# Mutational analysis of a minibinder against TusC

The starting design is a 91-residue helical minibinder that lies across a largely helical face of TusC, a sulfurtransferase complex subunit from Idiomarinaceae.

Target sequence: MTMKRIAILQCSAARDSATEALDIALALASFDYPVQLILSDEAVKSLLNQPSKRYAMLELLDAEPIAISSTNITDTTALPANIDTVIVSPQQLKHHLNQFDEVLQFS

Starting design: SRGHRHKKFKAFVREVVKDNDELQALAEDLFDILDNLIDALEAPGLSLSEIIAEARRLREHRRDLYEFFAEGNYDPARLREILDNLQAAIN

This is the structural model for those sequences.
Amino acid sequence: MTMKRIAILQCSAARDSATEALDIALALASFDYPVQLILSDEAVKSLLNQPSKRYAMLELLDAEPIAISSTNITDTTALPANIDTVIVSPQQLKHHLNQFDEVLQFS
Amino acid sequence: SRGHRHKKFKAFVREVVKDNDELQALAEDLFDILDNLIDALEAPGLSLSEIIAEARRLREHRRDLYEFFAEGNYDPARLREILDNLQAAIN
């Protein structure tokens, strides 16, 4: 059976939305499902303002690096060094999302 | 196989609990719970929507677990409470 691949697309830095997105990403990673948390535009602030220490657990559970898709953050130097991240430009985001079997959006 | 699941996470947990016998026993109970859950979710006939629903149902119990290990205050009574709650939610 082909393993499904899931994207968790967070579009907002609102506390409840960010917490739920991270909760679901961690839960899926803990089930050994291929999952990537993707932070779009304003959502990137979740890594800038006293980010949850739980973001670092994604790598320990073998989730894909957190994708950063923002016009204002174009490299990882402003992001916490202990959190595994990769840049997916806003121009590439639609194509990137097409690689997943399911996209769960949190705004 | 169970032996290769979450090797990085298990190695991290074993390292942080290495000097406390009670935490070590609780850590092994945690690994059994996680491995049993994965086995149940690999059962034939489960859809992707059912897997996502289970992730949503258990999200708060999983949040408590990962906060425990991320925060660095390793109180055995707290870990026992988290594991009891997680097991009850799974059952």
């Amino acid at each position: 059976m082909t393993m499904k691949r899931i994207a968790i697309l967070q579009c907002s830095a609102a506390r409840d939305s960010a917490t739920e997105a991270l909760d679901i990403a961690l839960a899926l990673a803990s089930f050994d499902y291929p999952v990537q948390l993707i932070l779009s535009d304003e959502a990137v602030k979740s890594l800038l303002n006293q980010p949850s220490k739980r973001y670092a657990m994604l790598e320990l559970l073998d989730a894909e690096p957190i994708a950063i898709s923002s016009t204002n953050i174009t490299d990882t130097t402003a992001l916490p060094a202990n959190i595994d991240t990769v840049i997916v430009s806003p121009q590439q985001l639609k194509h990137h999302l097409n690689q997943f079997d399911e996209v769960l959006q949190f705004s | 196989s169970r032996g290769h699941r979450h090797k990085k996470f298990k190695a991290f947990v074993r390292e942080v609990v290495k000097d406390n016998d009670e935490l070590q026993a609780l850590a092994e109970d945690l690994f059994d719970i996680l491995d049993n859950l994965i086995d149940a979710l690999e059962a034939p006939g489960l859809s992707l929507s059912e897997i996502i629903a289970e992730a949503r149902r258990l999200r708060e119990h999983r949040r408590d677990l990962y906060e425990f290990f991320a925060e660095g205050n390793y109180d055995p009574a707290r870990l026992r409470e988290i594991l009891d709650n997680l097991q009850a939610a799974i059952n």

Binder helix 3 forms most of the interface. It runs from the target's strand residues Ile6 and Leu104, past Ile24 and the acidic Glu20 and Asp23, to Lys53 and Arg54. Binder helices 2 and 3 together surround target Phe31, while binder His6, Lys8, Phe9 and Phe12 cover a hydrophobic patch made of target Met57, Leu60 and Leu61.

All structures and changes in binding are computed, and none has been checked by experiment. Each variant is compared with the template, the best design up to that point.

## 1. K8F

Variant K8F is predicted to behave as a severely compromised binder. Lys8 in binder helix 1 rests against target Leu60, and phenylalanine does the same without finding a new partner. Elsewhere, binder Ile52 loses contact with target Ile6. The contacts do not readily explain so large a penalty, although a positive charge may be useful near the target's acidic Glu59 and Asp62.

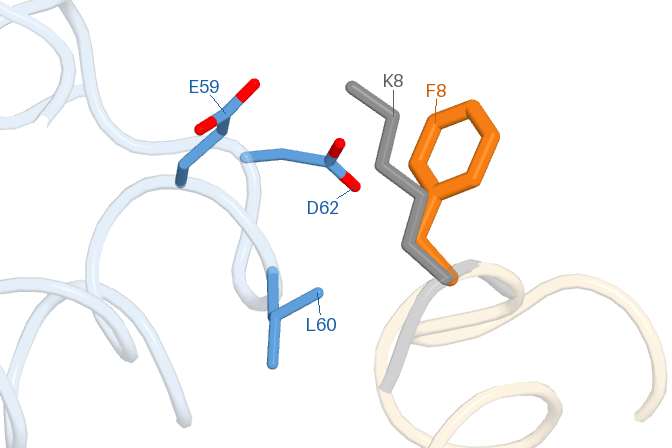
K8F beside target Glu59, Leu60 and Asp62, with the old side chain gray, the new one orange and target residues blue. Each close-up shows one of several predicted models, with close polar atoms joined by dashes; only those that persist from model to model count as bonds in the text.

## 2. R63K

R63K probably makes no difference to predicted binding. Arg63 in binder helix 3 forms a salt bridge with target Asp23 and touches Thr19 and Arg54, whereas lysine reaches only the like-charged Arg54. Binder Arg59 takes over the bridge to Asp23, which may compensate. The contact between binder Ile52 and target Ile6 disappears here too, so its loss need not be costly.

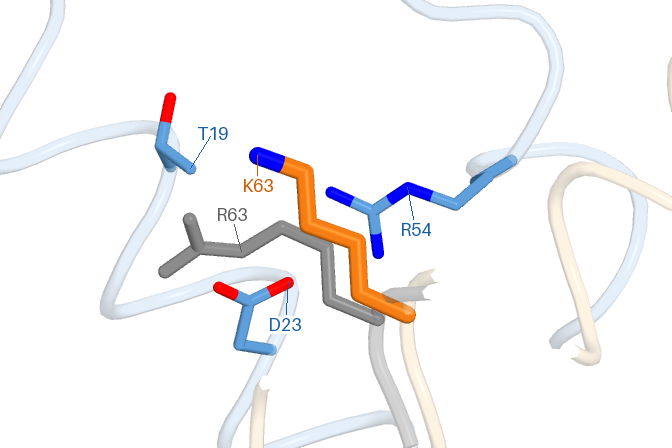
R63K with target Thr19, Asp23 and Arg54.

## 3. A55M

In the modelled complex, A55M is a strongly affinity-reducing change. Ala55 in binder helix 3 fits against target Leu28 and Phe31. Methionine also reaches Ala27, but binder His6, Leu48 and Ile52 lose contact with target Asp32, Lys4 and Ile6, respectively. The longer side chain plausibly acts as a wedge where alanine allows a close approach.

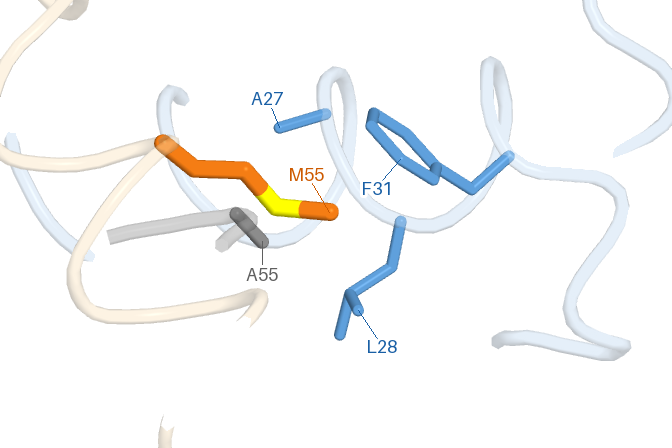
A55M with target Ala27, Leu28 and Phe31.

## 4. R59M

Variant R59M is computed to bind about as well as the template. Arg59 in binder helix 3 lies along target Asp23 and Ile24, and methionine preserves both contacts, although binder Arg63 parts from target Thr19. Methionine resembles the aliphatic stem of arginine, which suggests that the charge is dispensable in this template.

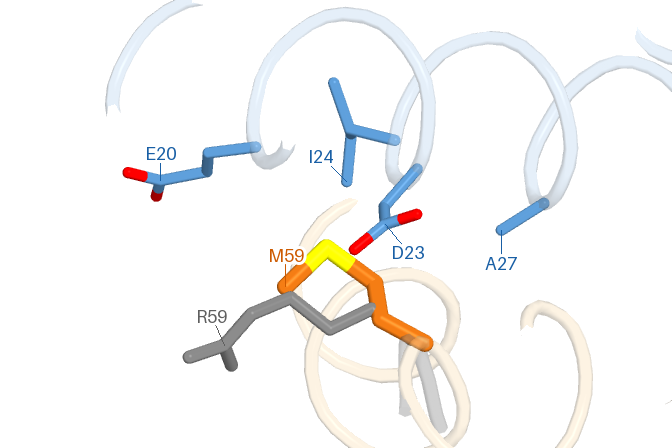
R59M with target Glu20, Asp23, Ile24 and Ala27.

## 5. E71W

E71W is expected to impair binding. Glu71 in binder helix 3 only grazes target Lys53, as does tryptophan, and binder Tyr66 gains a hydrogen bond to target Ser30. These contacts do not account for the decline. One possibility is that a large hydrophobic ring is unfavorable at a rim where little target surface can bury it.

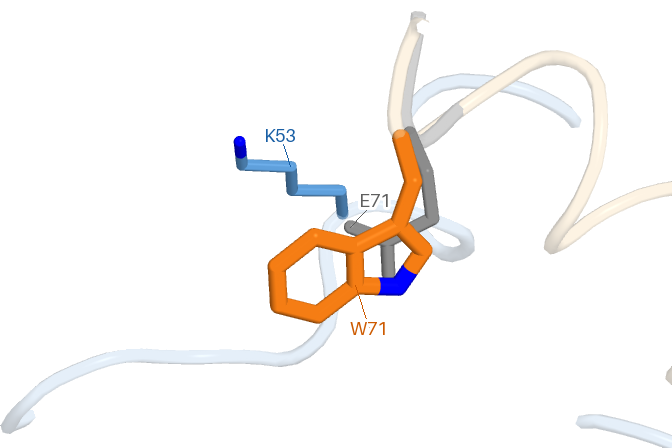
E71W near target Lys53.

## 6. F12L

For the binder in complex with TusC, F12L is predicted to reduce affinity. Phe12 in binder helix 1 spans target Met57 and Leu60, but leucine retains only Leu60. Among other shifts, binder Phe9 picks up Met57 and binder Lys8 forms a salt bridge with target Glu59. These gains apparently cannot replace the ring's broader coverage of the hydrophobic patch.

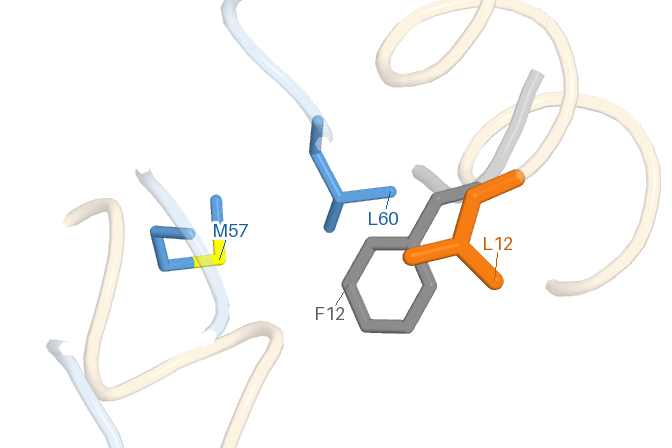
F12L with target Met57 and Leu60.

## 7. H6Y

Variant H6Y is modelled as a much weaker binder. His6, in the binder's N-terminal loop, hydrogen-bonds to the backbone of target Ser30 and nestles against Asp32 and Leu61. Tyrosine loses the bond and merely brushes Ser30 and Asp32. Binder His4 and Arg5 find new hydrogen bonds, but the backbone bond between binder Phe9 and target Leu60 breaks. The larger ring probably does not fit and displaces the surrounding segment.

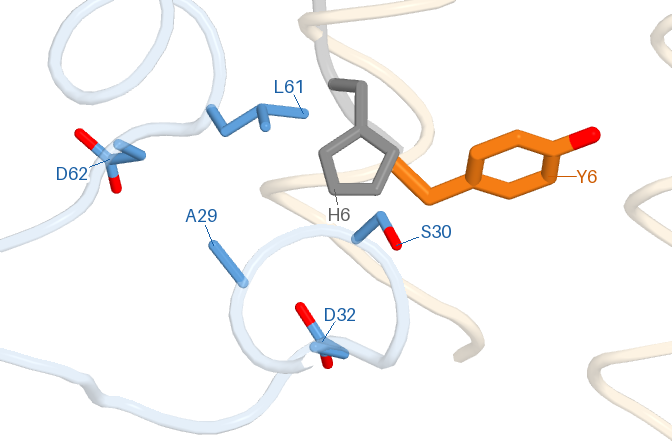
H6Y with target Ala29, Ser30, Asp32, Leu61 and Asp62.

## 8. E71R

E71R probably leaves computed binding unchanged. Like glutamate, arginine at this position in binder helix 3 makes only marginal contact with target Lys53. Because reversing the charge is tolerated, the E71W penalty more likely reflects tryptophan itself than the loss of the acid.

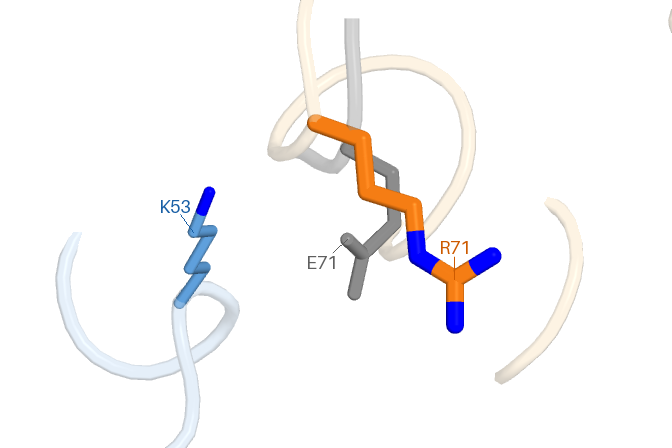
E71R near target Lys53.

## 9. K8H

K8H is an affinity-reducing mutation in the predicted complex. Histidine keeps the contact that binder Lys8 makes with target Leu60 and adds a hydrogen bond to target Asp62, while contacts elsewhere are both gained and lost. An extra hydrogen bond thus does not guarantee improvement. Together with K8F, the result suggests that this acidic edge prefers a flexible, positive side chain to a ring.

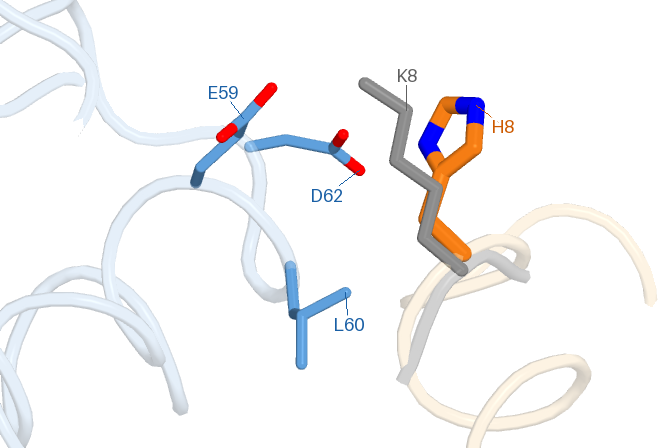
K8H with target Glu59, Leu60 and Asp62.

## 10. R56Y

Variant R56Y is predicted to behave as an improved binder. Arg56 in binder helix 3 touches target Ile24 and forms a salt bridge with Glu20. Tyrosine keeps the Ile24 contact, and binder Arg59 and Arg63 pair with Glu20 instead. Binder Leu58 also reaches target Phe31, while binder Arg62 loses its hydrogen bond to target Ser30. An aromatic ring may suit the nonpolar surface at Ile24 better, with neighboring arginines still satisfying the acid. R56Y is carried forward in the template.

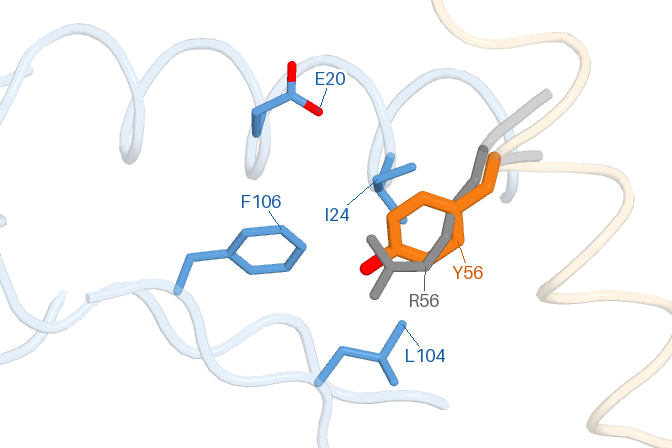
R56Y with target Glu20, Ile24, Leu104 and Phe106.

## 11. D21P

D21P is expected to make no difference to binding. Position 21 lies in binder helix 2, and neither aspartate nor proline makes a lasting contact with the target. Proline often disrupts helices but appears to be tolerated here. The template keeps Asp21.

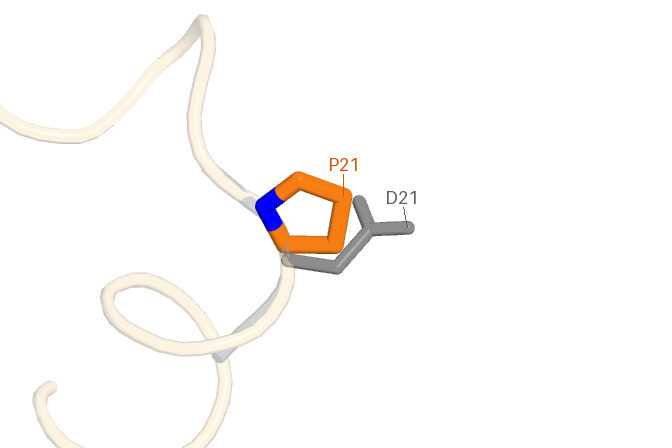
D21P, with no target residue close enough to be drawn.

## 12. R62F

In the modelled complex, R62F is a strongly affinity-enhancing change. In the template, Arg62 of binder helix 3 contacts target Ala27 and Ser30. Phenylalanine retains both and also meets Phe31. This part of the target is uncharged, so a ring can presumably cover it without the cost of burying arginine's charge. The template becomes R56Y/R62F.

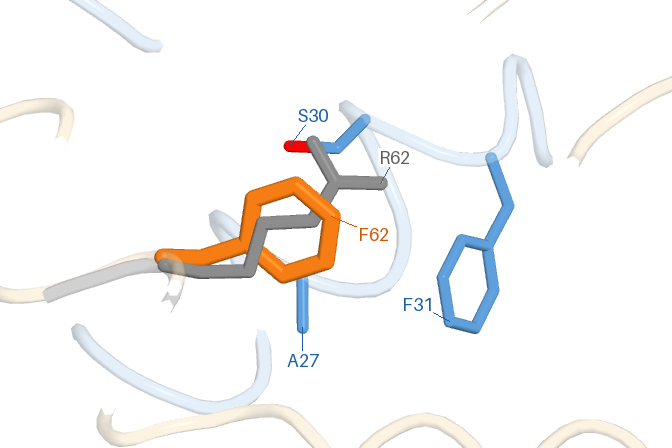
R62F with target Ala27, Ser30 and Phe31.

## 13. F62H

Variant F62H is computed to be a binder equivalent to the template. Histidine stays against target Ala27 and Ser30 but loses Phe31, while binder Tyr66 and Ala70 gain contacts with target Ser30 and Met57, respectively. The benefit of R62F may therefore owe more to replacing arginine with a compact, largely neutral ring than to touching Phe31. The template retains Phe62.

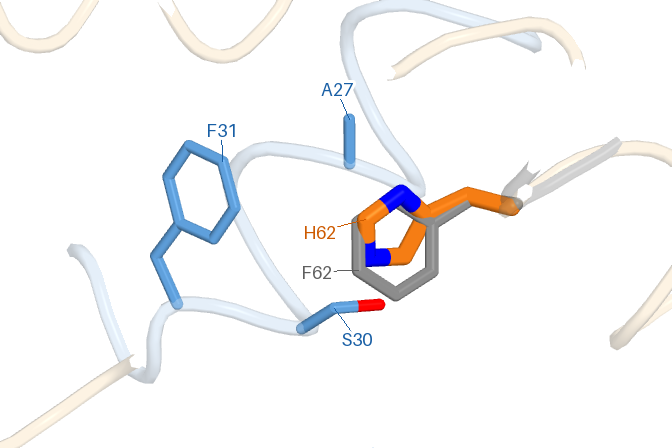
F62H with target Ala27, Ser30 and Phe31.

## 14. R59K

R59K probably has no effect on predicted binding. Binder Arg59 now forms a salt bridge with target Glu20 in addition to touching Asp23 and Ile24. Lysine reproduces these interactions and also lies against Glu20, consistent with its similar combination of an aliphatic stem and a positive tip.

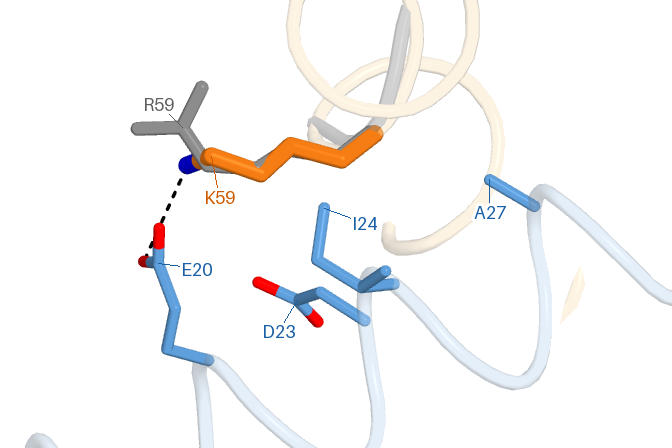
R59K with target Glu20, Asp23, Ile24 and Ala27.

## 15. R59Y

For the binder in complex with TusC, R59Y is predicted to be affinity-neutral. Tyrosine gives up the salt bridge but lies across target Glu20, Asp23 and Ile24. Farther along helix 3, binder Glu67 and Ala70 lose contact with target Arg54, and the charge of binder Arg63 is no longer close to it. As with R59M, covering the surface seems to be enough at this position.

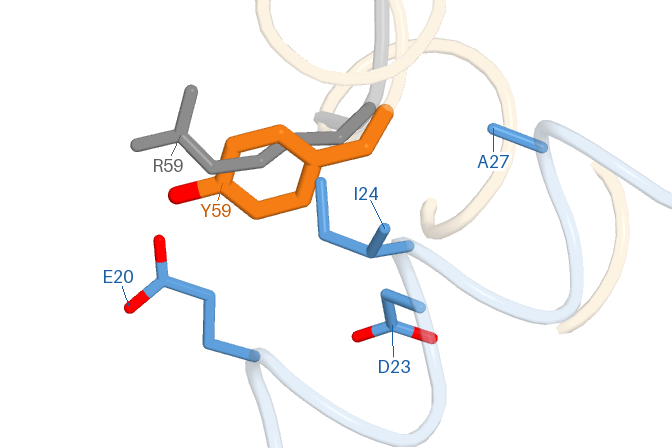
R59Y with target Glu20, Asp23, Ile24 and Ala27.

## 16. F62Y

Variant F62Y is modelled as binding on a par with the template. Tyrosine meets target Ala27, Ser30 and Phe31 just as binder Phe62 does, and its hydroxyl adds no hydrogen bond to the target. This supports the inference that the ring is the useful feature.

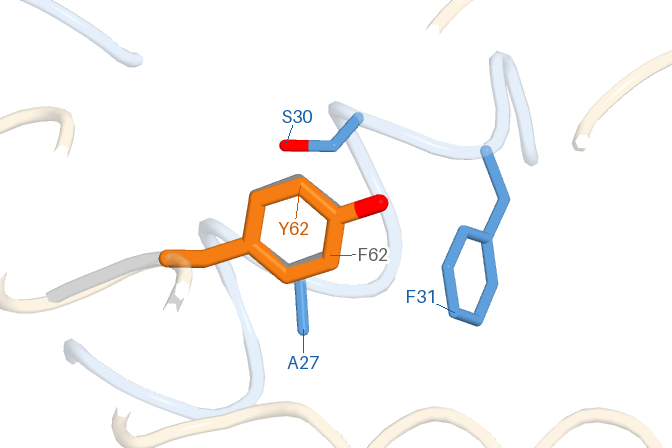
F62Y with target Ala27, Ser30 and Phe31.

## 17. F9I

F9I is expected to leave binding about the same. Phe9 in binder helix 1 contacts target Leu60 and Leu61 and forms a backbone-to-backbone hydrogen bond with Leu60. Isoleucine preserves all of this, although binder Ala70 loses contact with target Arg54. A branched hydrophobic side chain appears sufficient here, unlike at binder position 12.

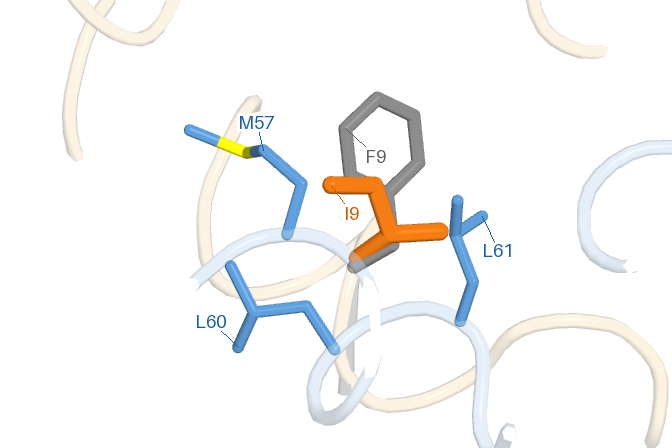
F9I with target Met57, Leu60 and Leu61.

## Final design and interface requirements

The best design is R56Y/R62F, which has a confidently modelled interface and is predicted to bind far better than the starting design.

Final sequence: SRGHRHKKFKAFVREVVKDNDELQALAEDLFDILDNLIDALEAPGLSLSEIIAEAYRLREHFRDLYEFFAEGNYDPARLREILDNLQAAIN

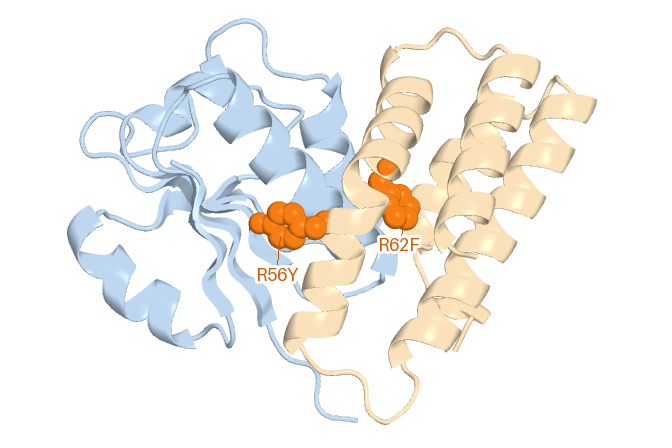
The final complex, with the target pale blue, the binder pale orange and the side chains changed by R56Y/R62F as orange spheres.

The predictions favor a binder whose helix 3 presents aromatic rings to the uncharged surface from target Ile24 to Phe31. Tyrosine is preferred to arginine at binder position 56, and phenylalanine, tyrosine or histidine suits position 62. Binder Ala55 is best kept small, and it joins Leu37, Ile38, Leu41 and Leu58 around the target's Phe31. Basic binder residues at 59 and 63 pair with target Glu20 and Asp23, but position 59 also accepts methionine or tyrosine in the templates examined.

At the patch around target Leu60, the predictions favor a binder with a hydrogen-bonding histidine at position 6, lysine at 8, phenylalanine or isoleucine at 9, and phenylalanine at 12. They argue most strongly against added bulk at binder positions 6 and 55 and against phenylalanine at 8. They also disfavor histidine at 8, the smaller leucine at 12, and tryptophan at the rim position 71.